Designing a nanobody against a glutamine amidotransferase domain-containing protein

Our target is a glutamine amidotransferase domain-containing protein, or possibly one domain of it, with this sequence: MSLCHLTVFEAPFNVDARNLPPNDPERARAFVESFEGIEAVLEDLGPRSAQTPLPSAARSDLDIVHAAAWGGMLSIVTPAFATDGNDEPLRSAAKELRERFPDARIVGRVSYHGGMEHTENIVWLPDGAMFHASGWPGDEPFVISGDPRAVIASLDLRGWMVDNAGVDLDEPANEVYWAGLGGLALGHSDPWGWEEMETTAFRVRHSEDAVRDMESLYFV

The binder is a nanobody, which starts out as: QVQLVESGGALVQPGGSLRLSCAASGFTENTLMFRWYRQAPGKEREWVAGIRYRSGRISYEDSVEGRFTISRDDARNTVYLQMNSLKPEDTAVYYCTKAEASPISFRPDVYWGQGTQVTVSS

Folding the sequences together gives this model.
């Protein structure tokens, strides 16, 4: 089972997610089509709750992604972002979104369970403050790039807010709940906490490289 | 699923002491912190004390600092709240909570116990 979110959104920040415009499936489709590892969208499979996980029962489920366009917020959920540490597909996708949307916040979280959990978390802010954390919780190595304290400062977060998000940067990197900083960057706009937030499920054709990477990760 | 059971609530006189216990179904690697909250009749729930699981960092609401002590016993999967110098304004239902890393979203998953009544009166 995996959790693989990447969200890009522009100001105004901290708008209550439930007050965002309804999901636009046509814009969500265009967002999916914009990713290098996706060659085509083959089918619109209809709406899903934002809390509905990607299917994970069969090999063909690797071709299913969820996506949404809630006004100025674009999100994709895809198994193609997971890795066993060979490359950084989440970070690469976030970098391309940063180039396309220089005034946006970018927030990503990946968790993959292949005997041991591998995680990635990224936050990238318009002023350039960012961090990327990648590794196996409770284990080593755990790789941090950027500066999570700069992200906290740029978001103007108080210590009690960071603590309430489950984050303690005084712990070793492999013990920190990095996803909590992503949640703080999303703030009130975090769509994943609300059953009524809607995504669209799509069947896609992945690039040959993406298919090879996913098959070696999920089914070997 | 995660279960929390509070105990130790009682009727005590002002100046008295009580020790509350919160038996958890387990301290998992996903555990982020434990907190005590309280709710007096007709009022909103308010935070009282917290202890972070990994670091052990402890924090208190101002009105209880110096009088209340939060602690834990990992072998018994239990969190405690030692309450000394109790005042009538400490009368409330006390709740234990556990926050865990979420497998679905960015926000922690928070679990609540059923509560235990503390009454401070003559």
């Amino acid at each position: 089972m995996s959790l693989c979110h990447l969200t890009v959104f522009e100001a105004p920040f901290n708008v209550d997610a439930r007050n965002l415009p309804p999901n636009d499936p046509e814009r969500a489709r265009a967002f999916v089509e914009s990713f290098e590892g996706i060659e085509a969208v083959l089918e619109d499979l209809g709406p899903r709750s934002a809390q509905t996980p990607l299917p994970s029962a069969a090999r063909s489920d690797l071709d299913i992604v969820h996506a949404a366009a809630w006004g100025g917020m674009l999100s994709i959920v895809t198994p193609a972002f997971a890795t066993d540490g060979n490359d950084e597909p989440l970070r690469s996708a976030a970098k391309e979104l940063r180039e396309r949307f220089p005034d946006a916040r970018i927030v990503g979280r990946v968790s993959y369970h292949g005997g041991m959990e591998h995680t990635e978390n990224i936050v990238w802010l318009p002023d350039g403050a960012m961090f990327h954390a990648s590794g196996w919780p409770g284990d080593e190595p755990f790789v941090i790039s950027g500066d999570p304290r700069a992200v906290i400062a740029s978001l103007d977060l108080r210590g009690w807010m960071v603590d309430n998000a489950g984050v303690d940067l005084d712990e070793p990197a492999n013990e920190v709940y990095w996803a909590g900083l992503g949640g703080l960057a999303l703030g009130h706009s975090d769509p994943w906490g609300w059953e009524e937030m809607e995504t669209t499920a799509f069947r896609v054709r992945h690039s040959e490289d993406a298919v090879r990477d996913m098959e070696s990760l999920y089914f070997v | 699923q995660v279960q929390l059971v509070e105990s130790g609530g009682a009727l005590v006189q002002p100046g008295g002491s009580l020790r509350l216990s919160c038996a958890a179904s387990g301290f998992t690697e996903n555990t982020l912190m434990f907190r005590w909250y309280r709710q007096a009749p007709g009022k909103e729930r308010e935070w009282v004390a917290g202890i972070r699981y990994r670091s052990g960092r402890i924090s208190y609401e101002d009105s209880v600092e110096g009088r209340f002590t939060i602690s834990r016993d990992d072998a018994r999967n239990t969190v405690y709240l030692q309450m000394n110098s109790l005042k009538p304004e400490d009368t409330a239902v006390y709740y234990c909570t556990k926050a865990e890393a979420s497998p679905i979203s960015f926000r922690p998953d928070v679990y609540w116990g059923q509560g235990t009544q503390v009454t401070v009166s003559s």

Numbering runs sequentially along each chain, with no antibody scheme. The target site includes an acidic stretch from Asp163 to Glu175, followed by Tyr177, and a largely nonpolar patch where helix residues Ala179, Gly183 and Leu186 meet Val107, Arg109 and Trp192. All structures and binding effects here are a prediction model's presumably reasonable guesses, and none is measured. Each round is compared with the best design so far, the reference.

We begin in the binder's CDR1 with Leu32 to Glu, and predicted binding is weaker. Leucine rests against target Tyr177, whereas the glutamate variant cannot be placed reliably. A negative charge probably sits poorly beside the acidic stretch.

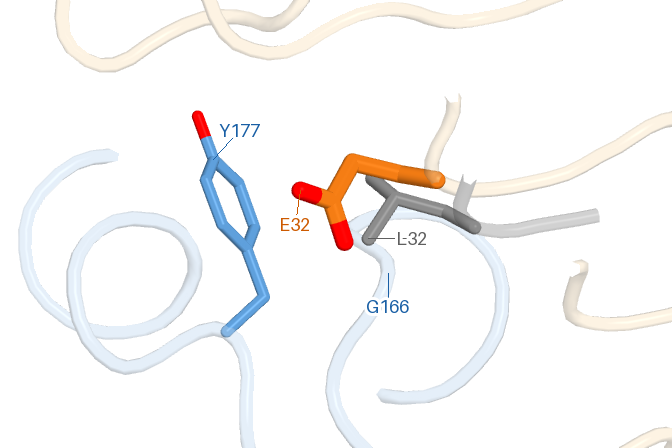
Leu32 to Glu near target Gly166 and Tyr177, with the old side chain gray, the new one orange and target residues blue. In every panel, a dashed line is a polar contact in that particular model; only those that persist from model to model count as bonds in the text.

Round two combines Arg52 to Lys in CDR2 with Phe106 to Leu in CDR3, and the pair is expected to hurt. Arg52 forms a salt bridge with target Asp168, while Phe106 covers the nonpolar patch. Both replacements are smaller, but with no trustworthy model of this complex we cannot say which matters.

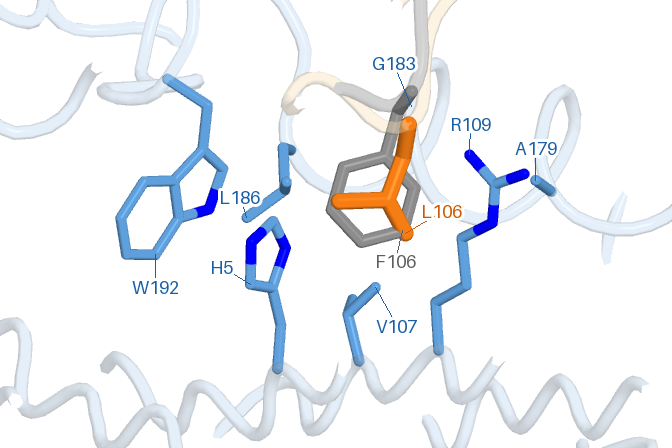
Phe106 to Leu among target Val107, Arg109, Leu186 and Trp192.

Next comes Phe106 to Glu alone, and predicted binding is reduced. The ring lies against target Val107, Leu186 and Trp192, and without it no dependable binding arrangement emerges. Burying a carboxylate on that surface is likely costly, even with target Arg109 nearby.

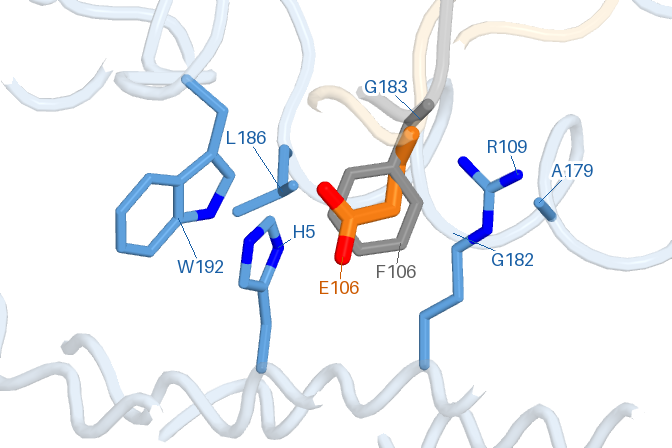
Phe106 to Glu among target Arg109, Gly183, Leu186 and Trp192.

In round four, Arg52 to Trp, the modelled interface improves. The binder gives up this position's salt bridge to target Asp168 and its hydrogen bond to the Gly166 backbone. In exchange, the indole spreads across target Asp163, Gly166, Val167 and Asp168, and binder Arg57 gains a salt bridge to Asp163. Glycine leaves the backbone exposed, which plausibly suits a flat ring. Trp52 joins the reference.

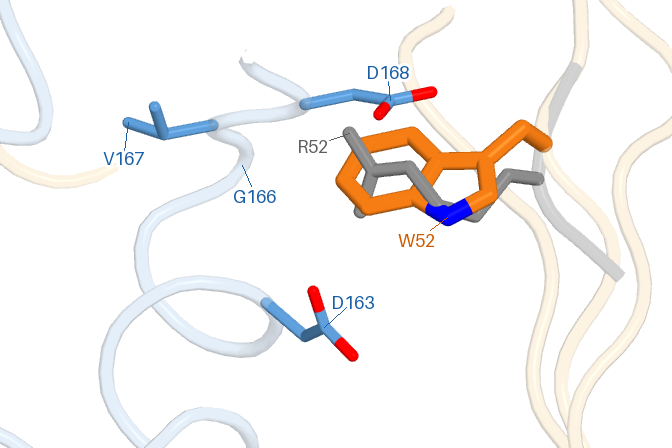
Arg52 to Trp beside target Asp163, Gly166, Val167 and Asp168.

With Ser102 to Arg, in CDR3, predicted binding is much weaker. The serine hydrogen-bonds through its backbone to target Arg109 and Tyr177, while the variant has no reliable placement. A long, positive side chain may crowd the loop or repel Arg109.

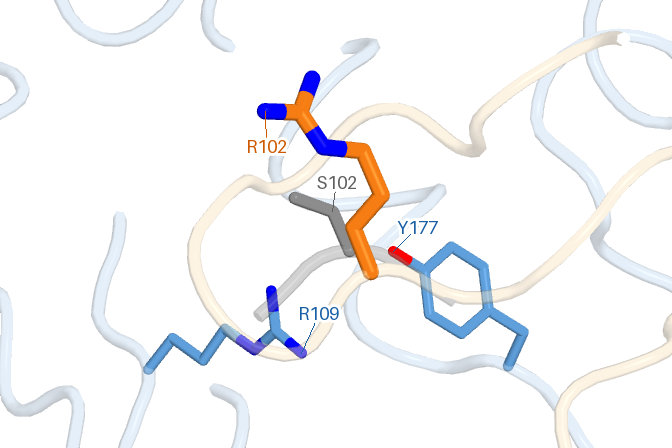
Ser102 to Arg near target Arg109 and Tyr177.

Round six pairs Leu32 to Lys with Arg107 to His in CDR3, leaving predicted binding essentially unchanged. Lys32 trades contact with target Tyr177 for a salt bridge to Glu171 and a hydrogen bond to the Glu175 backbone. His107 hydrogen-bonds to target Asp190, where arginine had a salt bridge. Its backbone also bonds to Tyr177, but binder Ser102 and Phe106 lose their bonds to that tyrosine. Gains and losses may cancel, and the reference stands.

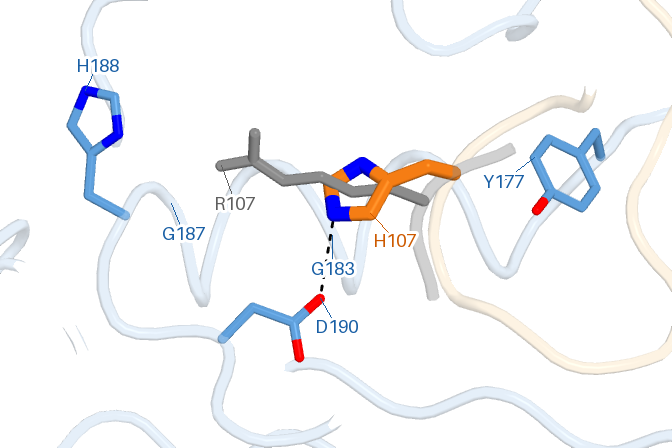
Arg107 to His near target Tyr177, Gly187 and Asp190.

Now take Arg35 to Ser in CDR1 with Ile104 to Trp in CDR3. Together they are expected to help. Ser35 drops the arginine's hydrogen bonds to target Asp163 and Asn164, but other binder residues step in: framework Tyr37 and Trp47 engage Asn164, and Ser59 bonds to Asp163. Perhaps the smaller residue lets them approach. Trp104, like the isoleucine, only grazes the target around Leu3. We cannot divide the credit, and both substitutions carry forward.

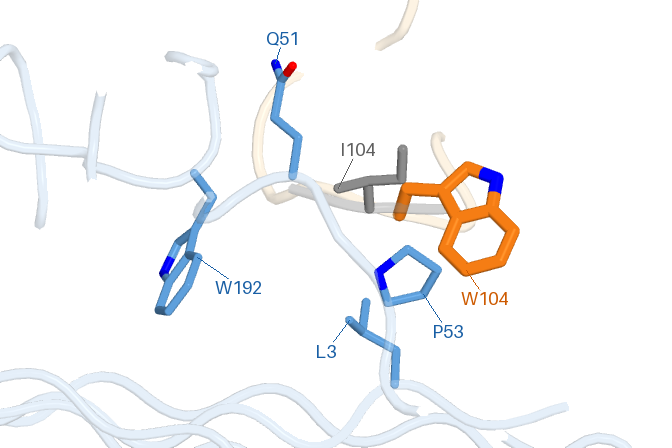
Ile104 to Trp near target Leu3, Gln51, Pro53 and Trp192.

Round eight brings Trp52 to Asn with Pro108 to Leu in CDR3, and the modelled interface deteriorates. Asparagine merely brushes the stretch that tryptophan covered. Leucine keeps proline's contacts with target Ala165 and Tyr177, yet binder Ser102 and Ser105 lose their backbone bonds to Tyr177. Lost coverage, a looser loop or both could be responsible.

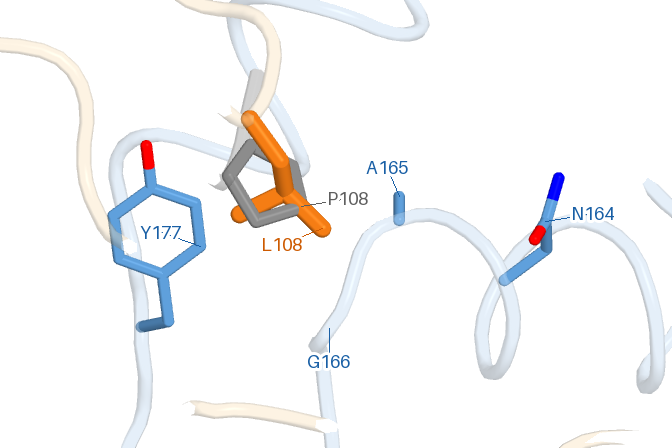
Pro108 to Leu beside target Asn164, Ala165, Gly166 and Tyr177.

For Ser55 to Tyr in CDR2 plus Phe106 to Trp, predicted binding is reduced. Tyr55 leans on target Glu171 and Pro172 in place of a backbone hydrogen bond to Glu171. Trp106 retains most of the nonpolar patch but loses target Gly182 and Trp192. The larger ring may fit less well, though this pair does not isolate it.

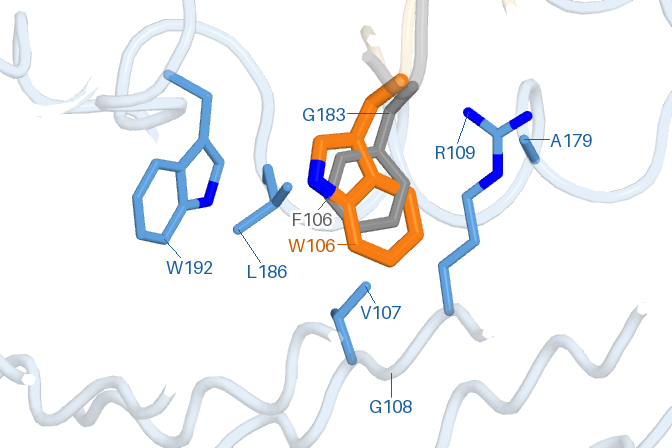
Phe106 to Trp among target Val107, Arg109, Leu186 and Trp192.

Round ten makes two CDR3 substitutions, Ala99 to Met and Ser102 to Asn, and predicted binding is stronger. Methionine reaches target Asn164, where alanine had no lasting contact. Asn102 keeps serine's backbone bonds, while neighbouring Pro103 gains backbone bonds to target Arg109 and Ser111, and Trp104 reaches target Ser2. Either substitution might seat the loop better, and both enter the reference.

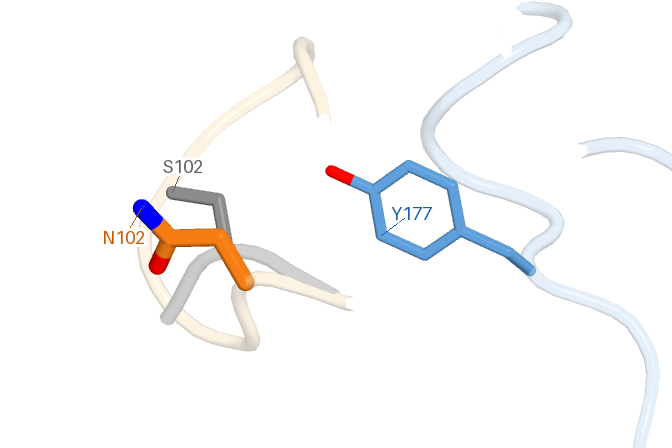
Ser102 to Asn beside target Tyr177.

When Arg107 to Phe comes with Pro108 to Glu, the modelled interface deteriorates sharply. Phenylalanine touches target Asp190, Gly193 and Trp194, but gives up the salt bridge to Asp190 and the hydrogen bonds to Gly187 and Tyr177. Glu108 loses target Ala165 and brings negative charge toward an acidic surface. Both substitutions could contribute.

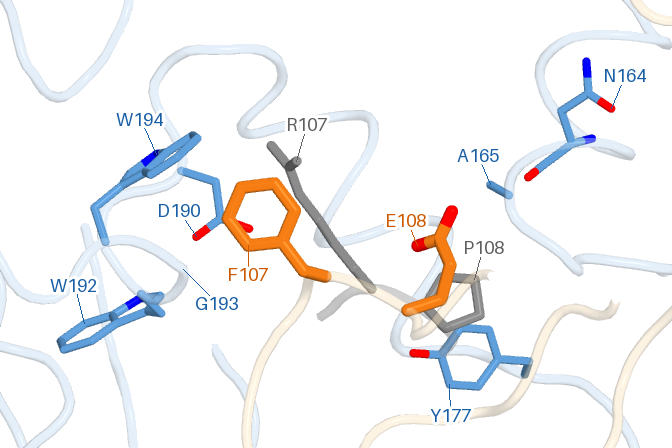
Arg107 to Phe and Pro108 to Glu near target Ala165, Tyr177, Asp190 and Trp194.

Round twelve, Pro108 to Ile alone, is expected to hurt badly. Isoleucine still meets target Ala165 and Tyr177, so its own contacts do not explain the drop. Elsewhere, binder Arg54, Trp104 and Arg107 lose contacts with target Glu171, His113 and Gly187, respectively. Proline restricts the backbone, and we can infer that it helps hold CDR3 in shape.

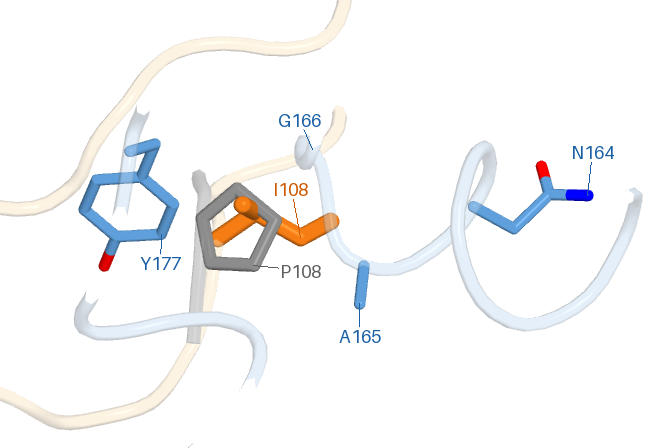
Pro108 to Ile beside target Asn164, Ala165, Gly166 and Tyr177.

Trp52 to Arg with Asn102 to Ser restores two starting residues, and predicted binding is greatly reduced. Arginine forms salt bridges to target Asp163 and Asp168 but covers less of that stretch. Ser102 keeps its backbone bonds, yet the Pro103 and Trp104 contacts gained in round ten disappear although Met99 remains. This suggests that Asn102 supports them, without telling us its share of the loss.

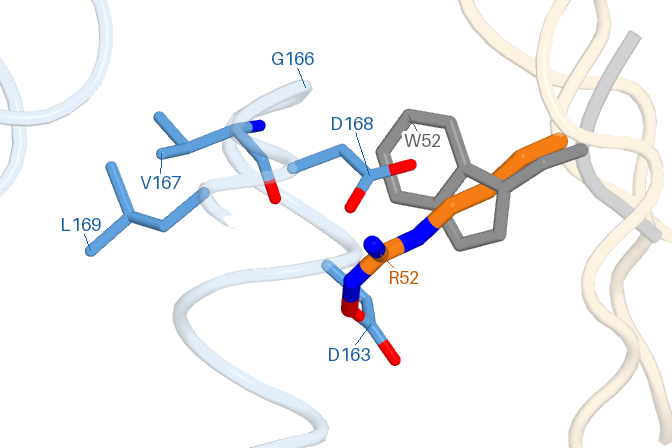
Trp52 to Arg beside target Asp163, Gly166, Val167 and Asp168.

In round fourteen, Arg107 to Lys leaves predicted binding about the same. Lysine keeps the backbone bond to target Tyr177 but loses the links to Gly187 and Asp190, so those side-chain contacts appear dispensable. The reference retains arginine.

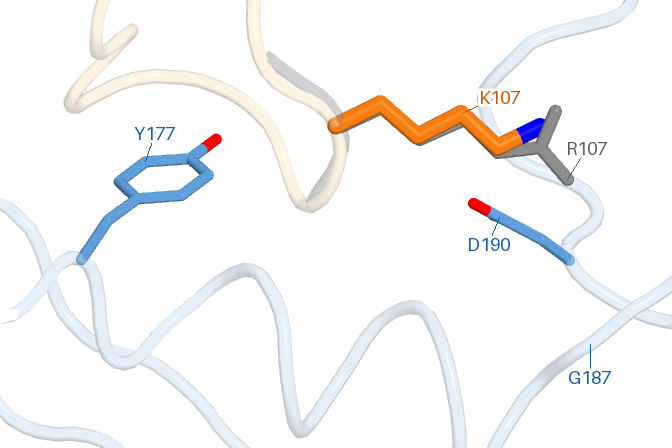
Arg107 to Lys near target Tyr177, Gly187 and Asp190.

The best design is therefore the reference from round ten, carrying Arg35 to Ser, Arg52 to Trp, Ala99 to Met, Ser102 to Asn and Ile104 to Trp. Its interface is modelled with confidence, and predicted binding is far stronger than at the start. Its sequence is: QVQLVESGGALVQPGGSLRLSCAASGFTENTLMFSWYRQAPGKEREWVAGIWYRSGRISYEDSVEGRFTISRDDARNTVYLQMNSLKPEDTAVYYCTKMEANPWSFRPDVYWGQGTQVTVSS

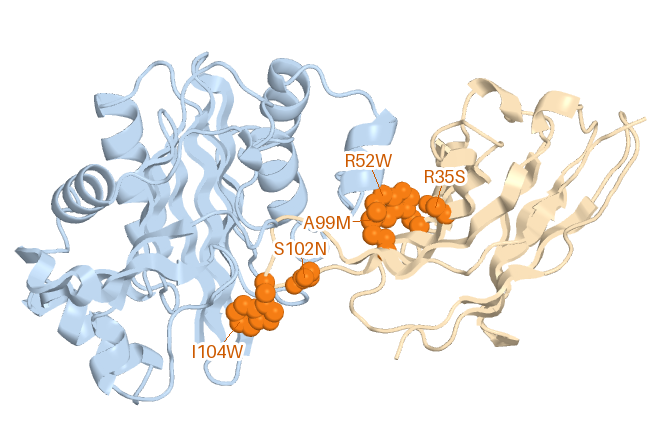
The final complex, with the target pale blue, the binder pale orange and side chains that differ from the start as orange spheres.

So what does this target want? In CDR3, the predictions favor phenylalanine at 106 on the nonpolar patch, proline at 108, and a backbone that hydrogen-bonds to target Arg109, Ser111 and Tyr177. Position 107 accepts arginine or lysine. In CDR2, they favor a broad aromatic ring at 52 over target Gly166, with binder Arg54 and Arg57 meeting the surrounding acids. They also favor two pairs whose members are never tested alone: small Ser35 with bulky Trp104, which ends up against the target's N-terminal strand, and long, nonpolar Met99 with compact, neutral Asn102.

On the binder, the predictions argue against glutamate at 32 or 106, arginine at 102, and replacing Pro108. And acidic though the site is, they favor keeping a well-fitting ring at 52 over trading it for salt bridges.